A site built largely from loops poses an awkward chemical problem: a binder has to cover exposed aromatic and aliphatic side chains while finding partners for any polar groups it takes out of water. That was the task here for a nanobody against a DUF4087 domain-containing protein. All structures and binding effects below were predicted by computation, and none is an experimental finding.

The target sequence was: MAQNTAVPSTSRAAPLENRCGWFHNPTPGNATLTDRDGEWVISTQGGASAEGDWPVFTDAQWKKTNGHYGHGCACMKVVVDRSEQRVLRIASATAKPLKACREDRALPRP

The starting nanobody was: QVQLVESGGGLVQAGGSLRLSCAASGFTFSDYIAHWYRQAPGKEREWVAAIEIDGGTTHYADSVKGRFTISRDNAKNTVYLQMNSLKPEDTAVYYCNVDGGGSRRLGHHYWGQGTQVTVSA

This is the structural model for those sequences.
Amino acid sequence: MAQNTAVPSTSRAAPLENRCGWFHNPTPGNATLTDRDGEWVISTQGGASAEGDWPVFTDAQWKKTNGHYGHGCACMKVVVDRSEQRVLRIASATAKPLKACREDRALPRP
Amino acid sequence: QVQLVESGGGLVQAGGSLRLSCAASGFTFSDYIAHWYRQAPGKEREWVAAIEIDGGTTHYADSVKGRFTISRDNAKNTVYLQMNSLKPEDTAVYYCNVDGGGSRRLGHHYWGQGTQVTVSA
């Protein structure tokens, strides 16, 4: 049944989505983006890690909560897996002032 | 530009040892946390270990604790993975990777081509 029963994947790329919110990196190898739609996993220890570049933050854009780890505010253009709420690929990422996420009523507290 | 080059993989019998190296260039390696990941055929890439910039703070996946040791030599821009008591389930391509742990991050999460480790029964 595998001969022609699956819809052929002809290099159709999943769409890029622009997602803005809290970028968390609380511990080594763990990272998420929390936006208005929830928490999107970027990387886990022992698990998958999204392709592409993480946002680059200045010291002013980053709140340390655990040594060098912490959180910042970012907008990211990403490909996601909605069923697992995971980021598969980061096409681009832009750090924002912390105020941008703090004042966004659609976002939870970091 | 930024490069990470893994080496030291090979074929080894179960119970044996290998030492992997990752040579970094094109950036200030000592500012970055270094990681090892691995990917077995047909599986997602999984995280294995990390070493913080101080060279003394380390973290391991439960599946490798007590068998693997991550270390770094900042003067040589190199991170190592000593793998002891190897098991067939350790068979994978091993990748090193870096991140800045917050501030002064690389704008790219860089990966090398990896080094193959094959553990025979």

Numbering runs sequentially along each chain, with no antibody scheme. Replacements were always in the binder, and each design was built on and compared with the best so far, which I call the template. At the start, the binder's framework lay against target Gln45, Ala48 and Ser49, with a salt bridge to target Arg86. CDR1 and CDR2 met target Pro28, His68 and Tyr69, while CDR3 reached target Asn25, Asp53, Trp54 and Asp59.

The calculations indicated that Ile53 to Asn in CDR2, with Gly102 to Glu in CDR3, was neutral toward complex formation. Asn53 gave up the isoleucine's packing on target His68, while Glu102 packed on that ring and hydrogen-bonded to it. One contact may simply have paid for the other. The template stayed.

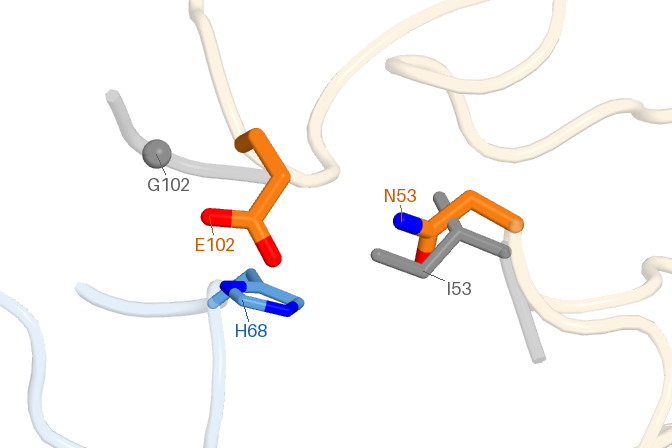
Gly102 to Glu and Ile53 to Asn near target His68, with the old binder laid onto the new pose, old side chains gray, new ones orange and target residues blue. Dashes in these pictures mark polar contacts in a single prediction; a bond that most other predictions lack is treated as absent in the text.

Gly101 to Val, in CDR3, was predicted to come out behind the template. The glycine had only grazed target Trp62, His68 and Tyr69, and with valine the binder could not be placed reliably. A branched side chain may not have suited the loop as it then stood.

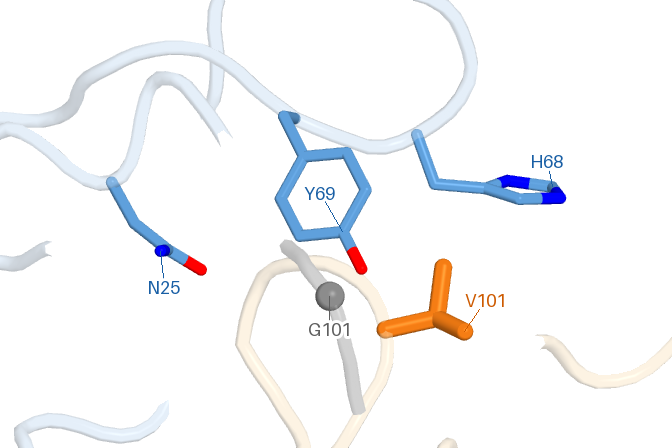
Gly101 to Val laid onto the earlier pose, with target Asn25, His68 and Tyr69.

Glu52 to Met in CDR2, with Gly101 to Leu, is worth a look because it impaired predicted binding. Glu52 had sat at the fringe of target Pro28 and Tyr69. Both replacements offered hydrophobic surface to an aromatic patch, but no dependable complex emerged to show which was at fault.

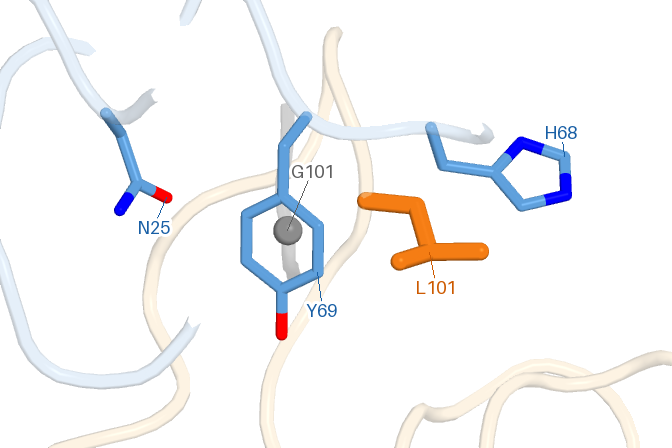
Gly101 to Leu, with target Asn25, His68 and Tyr69.

Compared with the template, the design carrying Gly101 to Ser and His108 to Tyr, both in CDR3, showed a loss of predicted affinity. His108 had been in marginal contact with target Asp53, and the new binding mode was uncertain. Even a small side chain at 101 brought no benefit, although the tyrosine could have been responsible.

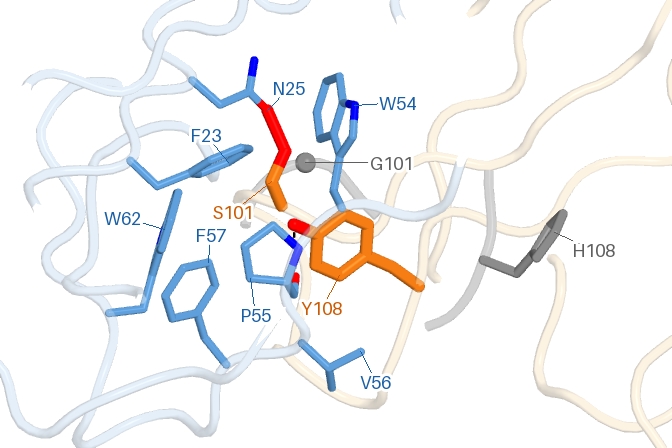
Gly101 to Ser and His108 to Tyr, with target residues including Asn25, Trp54, Phe57 and Trp62.

By the calculations, His108 to Glu alone disfavored complex formation. With no reliable pose, I can only guess that a carboxylate near target Asp53 was repelled in this version of the loop. The starting nanobody remained the template.

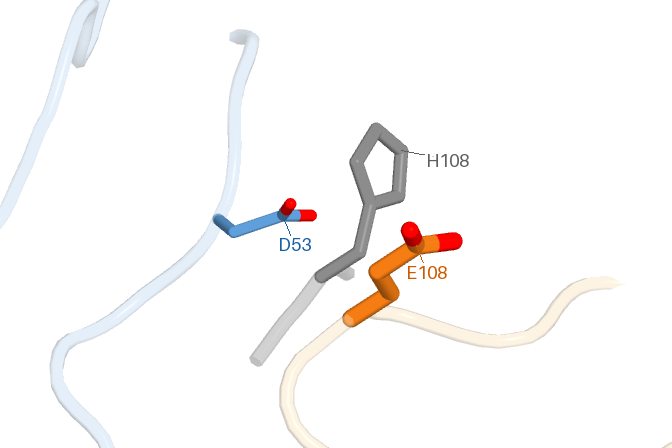
His108 to Glu, with target Asp53.

A design with Asp99 to Gln, Gly101 to Val, Arg104 to Gly and His109 to Arg, all in CDR3, was predicted to finish far ahead and became the template. Gln99 hydrogen-bonded to target Asn25, which the aspartate had hardly reached. Val101 packed on target His68 as binder Ile53 let go of it, and Arg109 kept the packing on target Trp54 without the histidine's backbone bond to target Asp53. Gly104 and the unchanged Leu106 both formed backbone hydrogen bonds with target Phe57, and binder Glu52 engaged target Tyr69.

No single replacement can take the credit. Val101 had fared poorly alone, so its value apparently depended on its neighbors, perhaps because the flexible Gly104 let the loop settle differently.

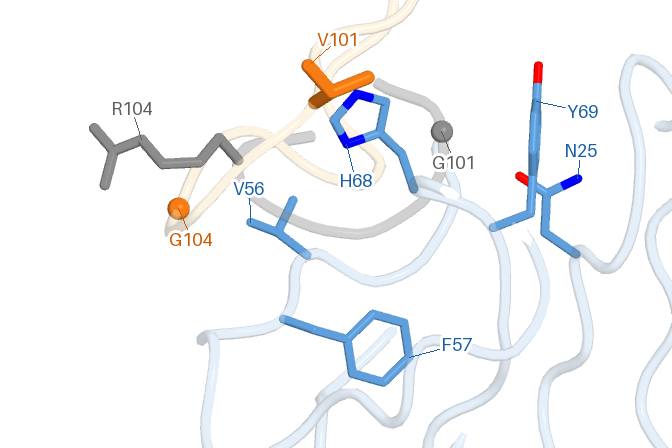
Arg104 to Gly and Gly101 to Val, with target Asn25, Val56, Phe57, His68 and Tyr69.

Gln99 to Asn with Val101 to Thr deserves a look, because it severely impaired predicted binding. No trustworthy pose remained. The shorter amide may have fallen short of target Asn25, and threonine put a hydroxyl where valine had offered only hydrocarbon to target His68.

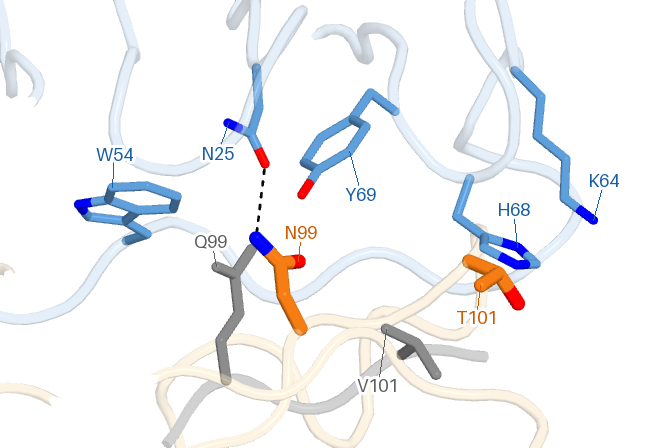
Gln99 to Asn and Val101 to Thr, with target Asn25, Trp54, Lys64, His68 and Tyr69.

Relative to the template, Ile53 to Asp showed essentially no change in predicted affinity. The aspartate packed on and hydrogen-bonded to target His68, which the isoleucine now only brushed, but binder Glu52 lost its packing on target Tyr69. The new bond may barely have repaid the cost of stripping water from a carboxylate. Ile53 stayed.

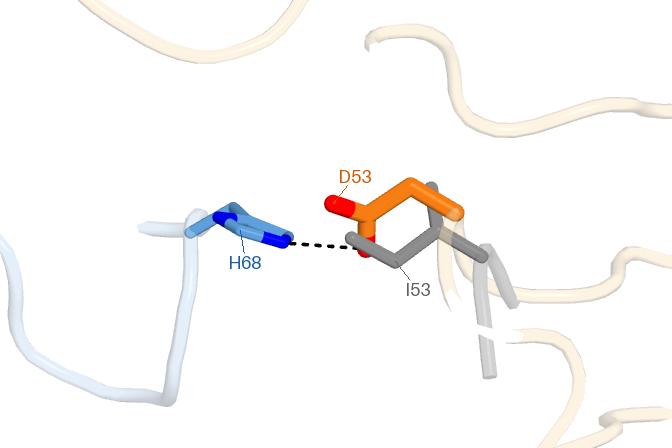
Ile53 to Asp, with target His68.

The modelling indicated that Arg109 to Lys disfavored complex formation. Lysine packed on target Asp53 instead of Trp54, and binder Leu106 lost its backbone bond to target Phe57. Positive charge was apparently not enough, perhaps because arginine's flat guanidinium suits an indole ring better.

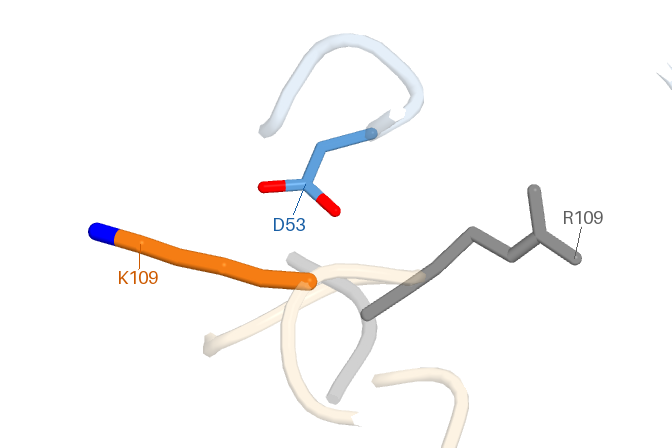
Arg109 to Lys with target Asp53, the old binder laid onto the new pose.

Arg109 to Ser was also expected to fall behind the template. Serine scarcely reached target Asp53 or Trp54, which supported the idea that this position needed to cover the tryptophan. Arg109 was kept.

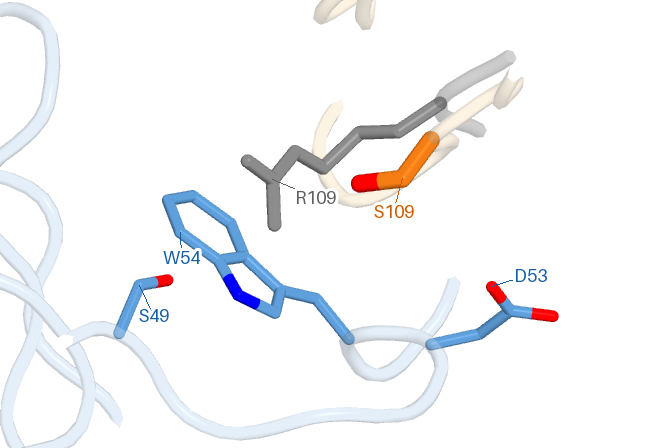
Arg109 to Ser, with target Ser49, Asp53 and Trp54.

His35 to Ile in CDR1, with Gln99 to Tyr, Gly107 to Phe and His108 to Ile, is worth a look because it sharply weakened predicted binding. No convincing complex was found. The set removed the amide that bonded to target Asn25 and put a large ring where glycine had skimmed target Trp54, Pro55 and Val56, but the causes could not be separated.

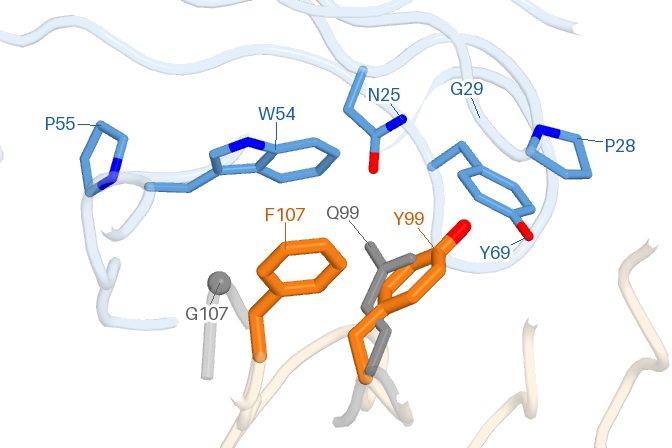
Gly107 to Phe and Gln99 to Tyr laid onto the earlier pose, with target residues including Asn25, Trp54, Pro55 and Tyr69.

Against the template, the design with Val101 to Asn, Gly102 to Gln, Ser103 to Gln and Gly104 to Asn showed a large loss of predicted affinity. Asn101 still packed on target His68, and Gln102 reached target Trp62. However, the backbone bonds from binder 103 to target Asp59, and from binder 104 and 106 to target Phe57, disappeared, as did packing on target Trp62 by Leu106 and on target Val56 by His108. The run of larger polar side chains probably distorted the turn.

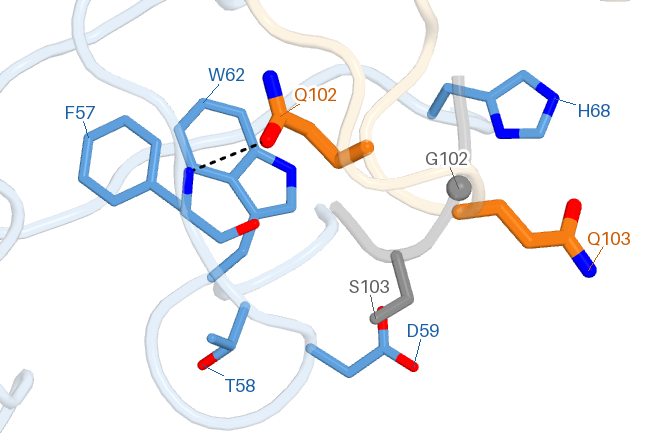
Gly102 to Gln and Ser103 to Gln, with target Phe57, Thr58, Asp59, Trp62 and His68.

The calculations indicated that Val101 to Lys strongly disfavored complex formation. Lysine still lay against target His68, while binder Gly104 lost its backbone bond to target Phe57. That small change in contacts hardly explained the size of the drop; partly burying a charge may have been the larger cost.

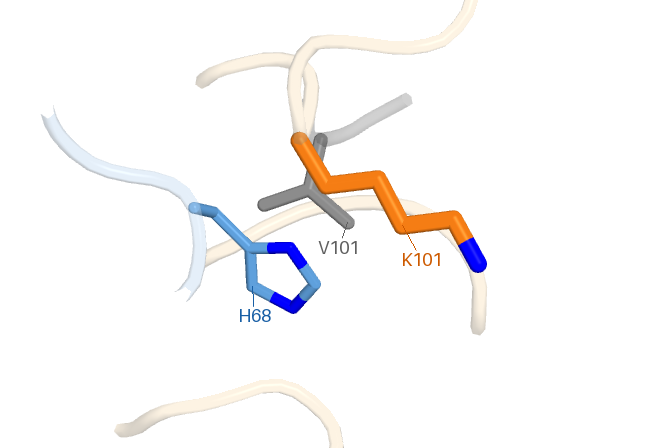
Val101 to Lys, with target His68.

Ile33 to Pro in CDR1, with Ile53 to Arg, was predicted to trail the template. Proline kept the packing on target Tyr69, and arginine hydrogen-bonded to target His68. Yet binder Glu52 lost its hold on target Tyr69, and Val101 shifted from target His68 to Phe57. These losses seem to have outweighed the new contacts.

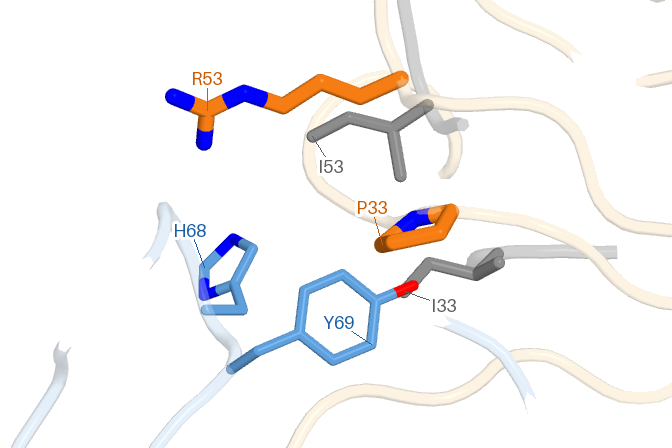
Ile33 to Pro and Ile53 to Arg, with target His68 and Tyr69.

Gly107 to Pro merits a look, because it greatly impaired predicted binding. Proline packed on target Asp53 and Val56, and binder Arg109 gained a salt bridge to that aspartate. Next door, though, Leu106 lost both its backbone bond to target Phe57 and its packing on target Trp62. The rigid ring probably denied the loop a shape that glycine allowed.

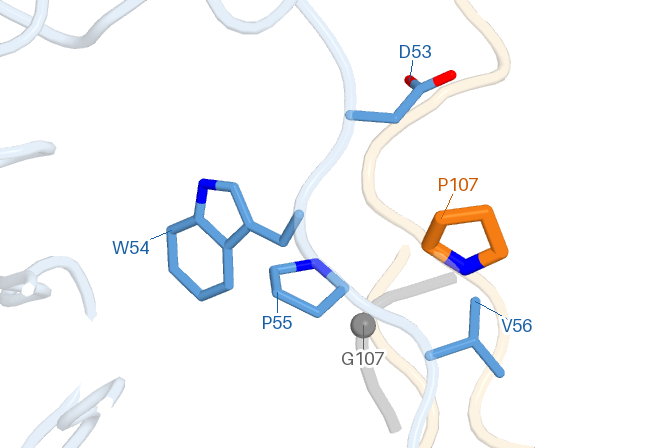
Gly107 to Pro, with target Asp53, Trp54, Pro55 and Val56.

Compared with the template, the design carrying Arg105 to Leu in CDR3 showed a gain in predicted affinity and took its place. Neither side chain held a steady target contact. Binder Ser103 switched from a backbone to a side-chain hydrogen bond with target Asp59, and Gly104 lost its bond to target Phe57, so the contacts did not explain the gain.

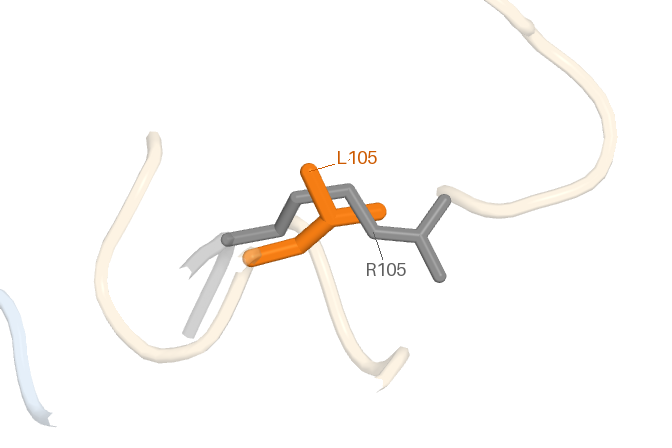
Arg105 to Leu, with no target residue close enough to be drawn.

The calculations indicated that Leu106 to Tyr with His108 to Glu favored complex formation, and this became the template. Tyrosine kept leucine's backbone bond to target Phe57 and its packing on target Phe57 and Trp62. It also packed on target Asn25, His68 and Tyr69 and hydrogen-bonded to that asparagine, as suits a ring with a polar tip. Glu108 lay on target Val56, as histidine had. The contacts pointed to the tyrosine, though it was never tried alone. Glu108, unfavorable in the starting loop, was at least tolerated here.

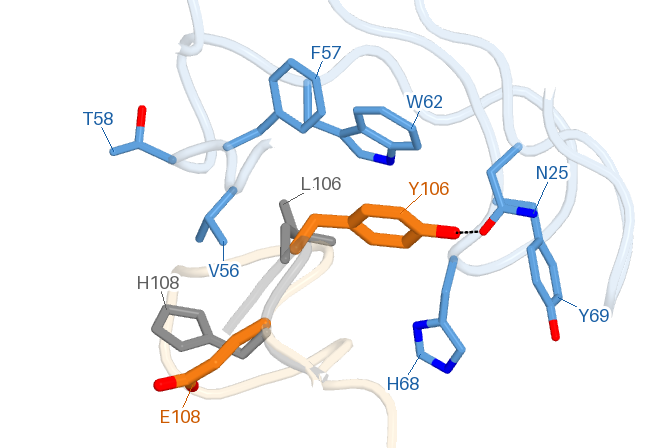
Leu106 to Tyr and His108 to Glu, with target residues including Asn25, Val56, Phe57, Trp62, His68 and Tyr69.

Glu52 to Tyr, Gln99 to Ser, Tyr106 to Glu and Gly107 to Arg together were predicted to land far behind the template. The binder no longer had a well-defined pose. The set removed the side chains that had hydrogen-bonded to target Asn25 and Tyr69 and swapped the ring in the aromatic cluster for a charge, any of which could have hurt.

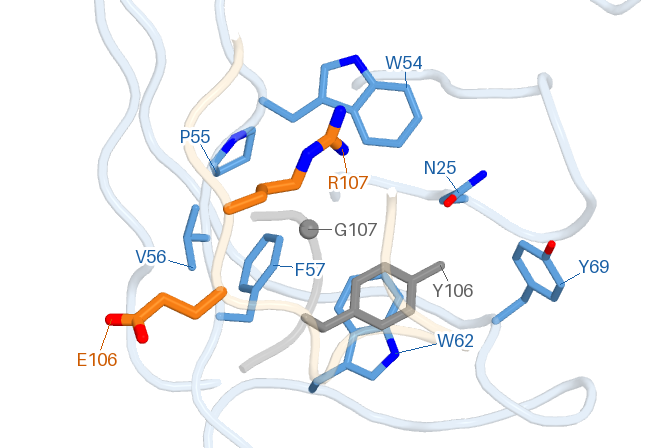
Tyr106 to Glu and Gly107 to Arg laid onto the earlier pose, with target residues including Asn25, Trp54, Phe57, Trp62 and Tyr69.

Gly107 to Pro, now beside Tyr106, is worth a look because it badly impaired predicted binding here too. Proline packed on target Phe23, Trp54, Phe57 and Trp62, but binder framework residues Glu46 and Trp47 lost contacts, including the tryptophan's backbone bond to target Gly46. Stiffening the loop may have shifted the whole nanobody. Gly107 stayed.

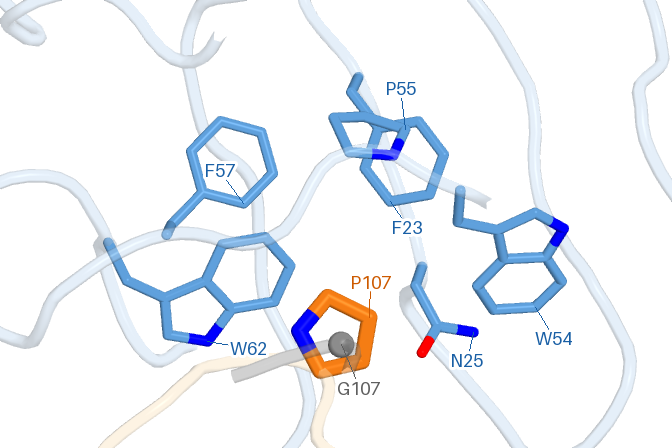
Gly107 to Pro, with target Phe23, Asn25, Trp54, Pro55, Phe57 and Trp62.

The best design overall therefore carried Gln99, Val101, Gly104, Leu105, Tyr106, Glu108 and Arg109, all in CDR3. It was predicted to bind far better than the start, with a confidently modelled interface.

Its sequence was: QVQLVESGGGLVQAGGSLRLSCAASGFTFSDYIAHWYRQAPGKEREWVAAIEIDGGTTHYADSVKGRFTISRDNAKNTVYLQMNSLKPEDTAVYYCNVQGVGSGLYGERYWGQGTQVTVSA

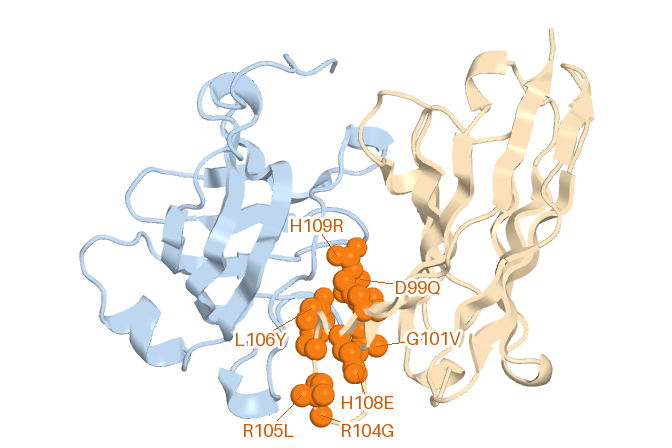
The whole final complex, with the target pale blue, the binder pale orange and side chains that differ from the start as orange spheres.

What the predictions favored was a CDR3 fitted to the target's aromatic cluster. Binder 106 carried the widest set of contacts, as a tyrosine lying among target Phe57, Trp62, His68 and Tyr69 with its backbone bonded to Phe57. Around it, the preferred residues were a long neutral amide at 99 for target Asn25, a compact hydrophobe at 101 for target His68, and arginine at 109 for target Trp54. Glycines at 104 and 107 appeared to let the loop fit, and Leu105 ended up against target Val56 and Thr58. Outside CDR3, binder Ile33 and Glu52 held target Tyr69, while framework Tyr37 and residues 44 to 47 lay along target Gln45 to Ser49, with Glu44 paired to target Arg86.

The predictions argued against proline at 107, lysine or serine at 109, lysine and probably other polar residues at 101, and bulky polar residues across the turn from 102 to 104. Extra hydrogen bonds to target His68 from 53 or 102 brought no net gain. Above all, they favored judging each replacement within its loop, since Val101 and Glu108 each lowered predicted binding alone yet both belonged to the best design.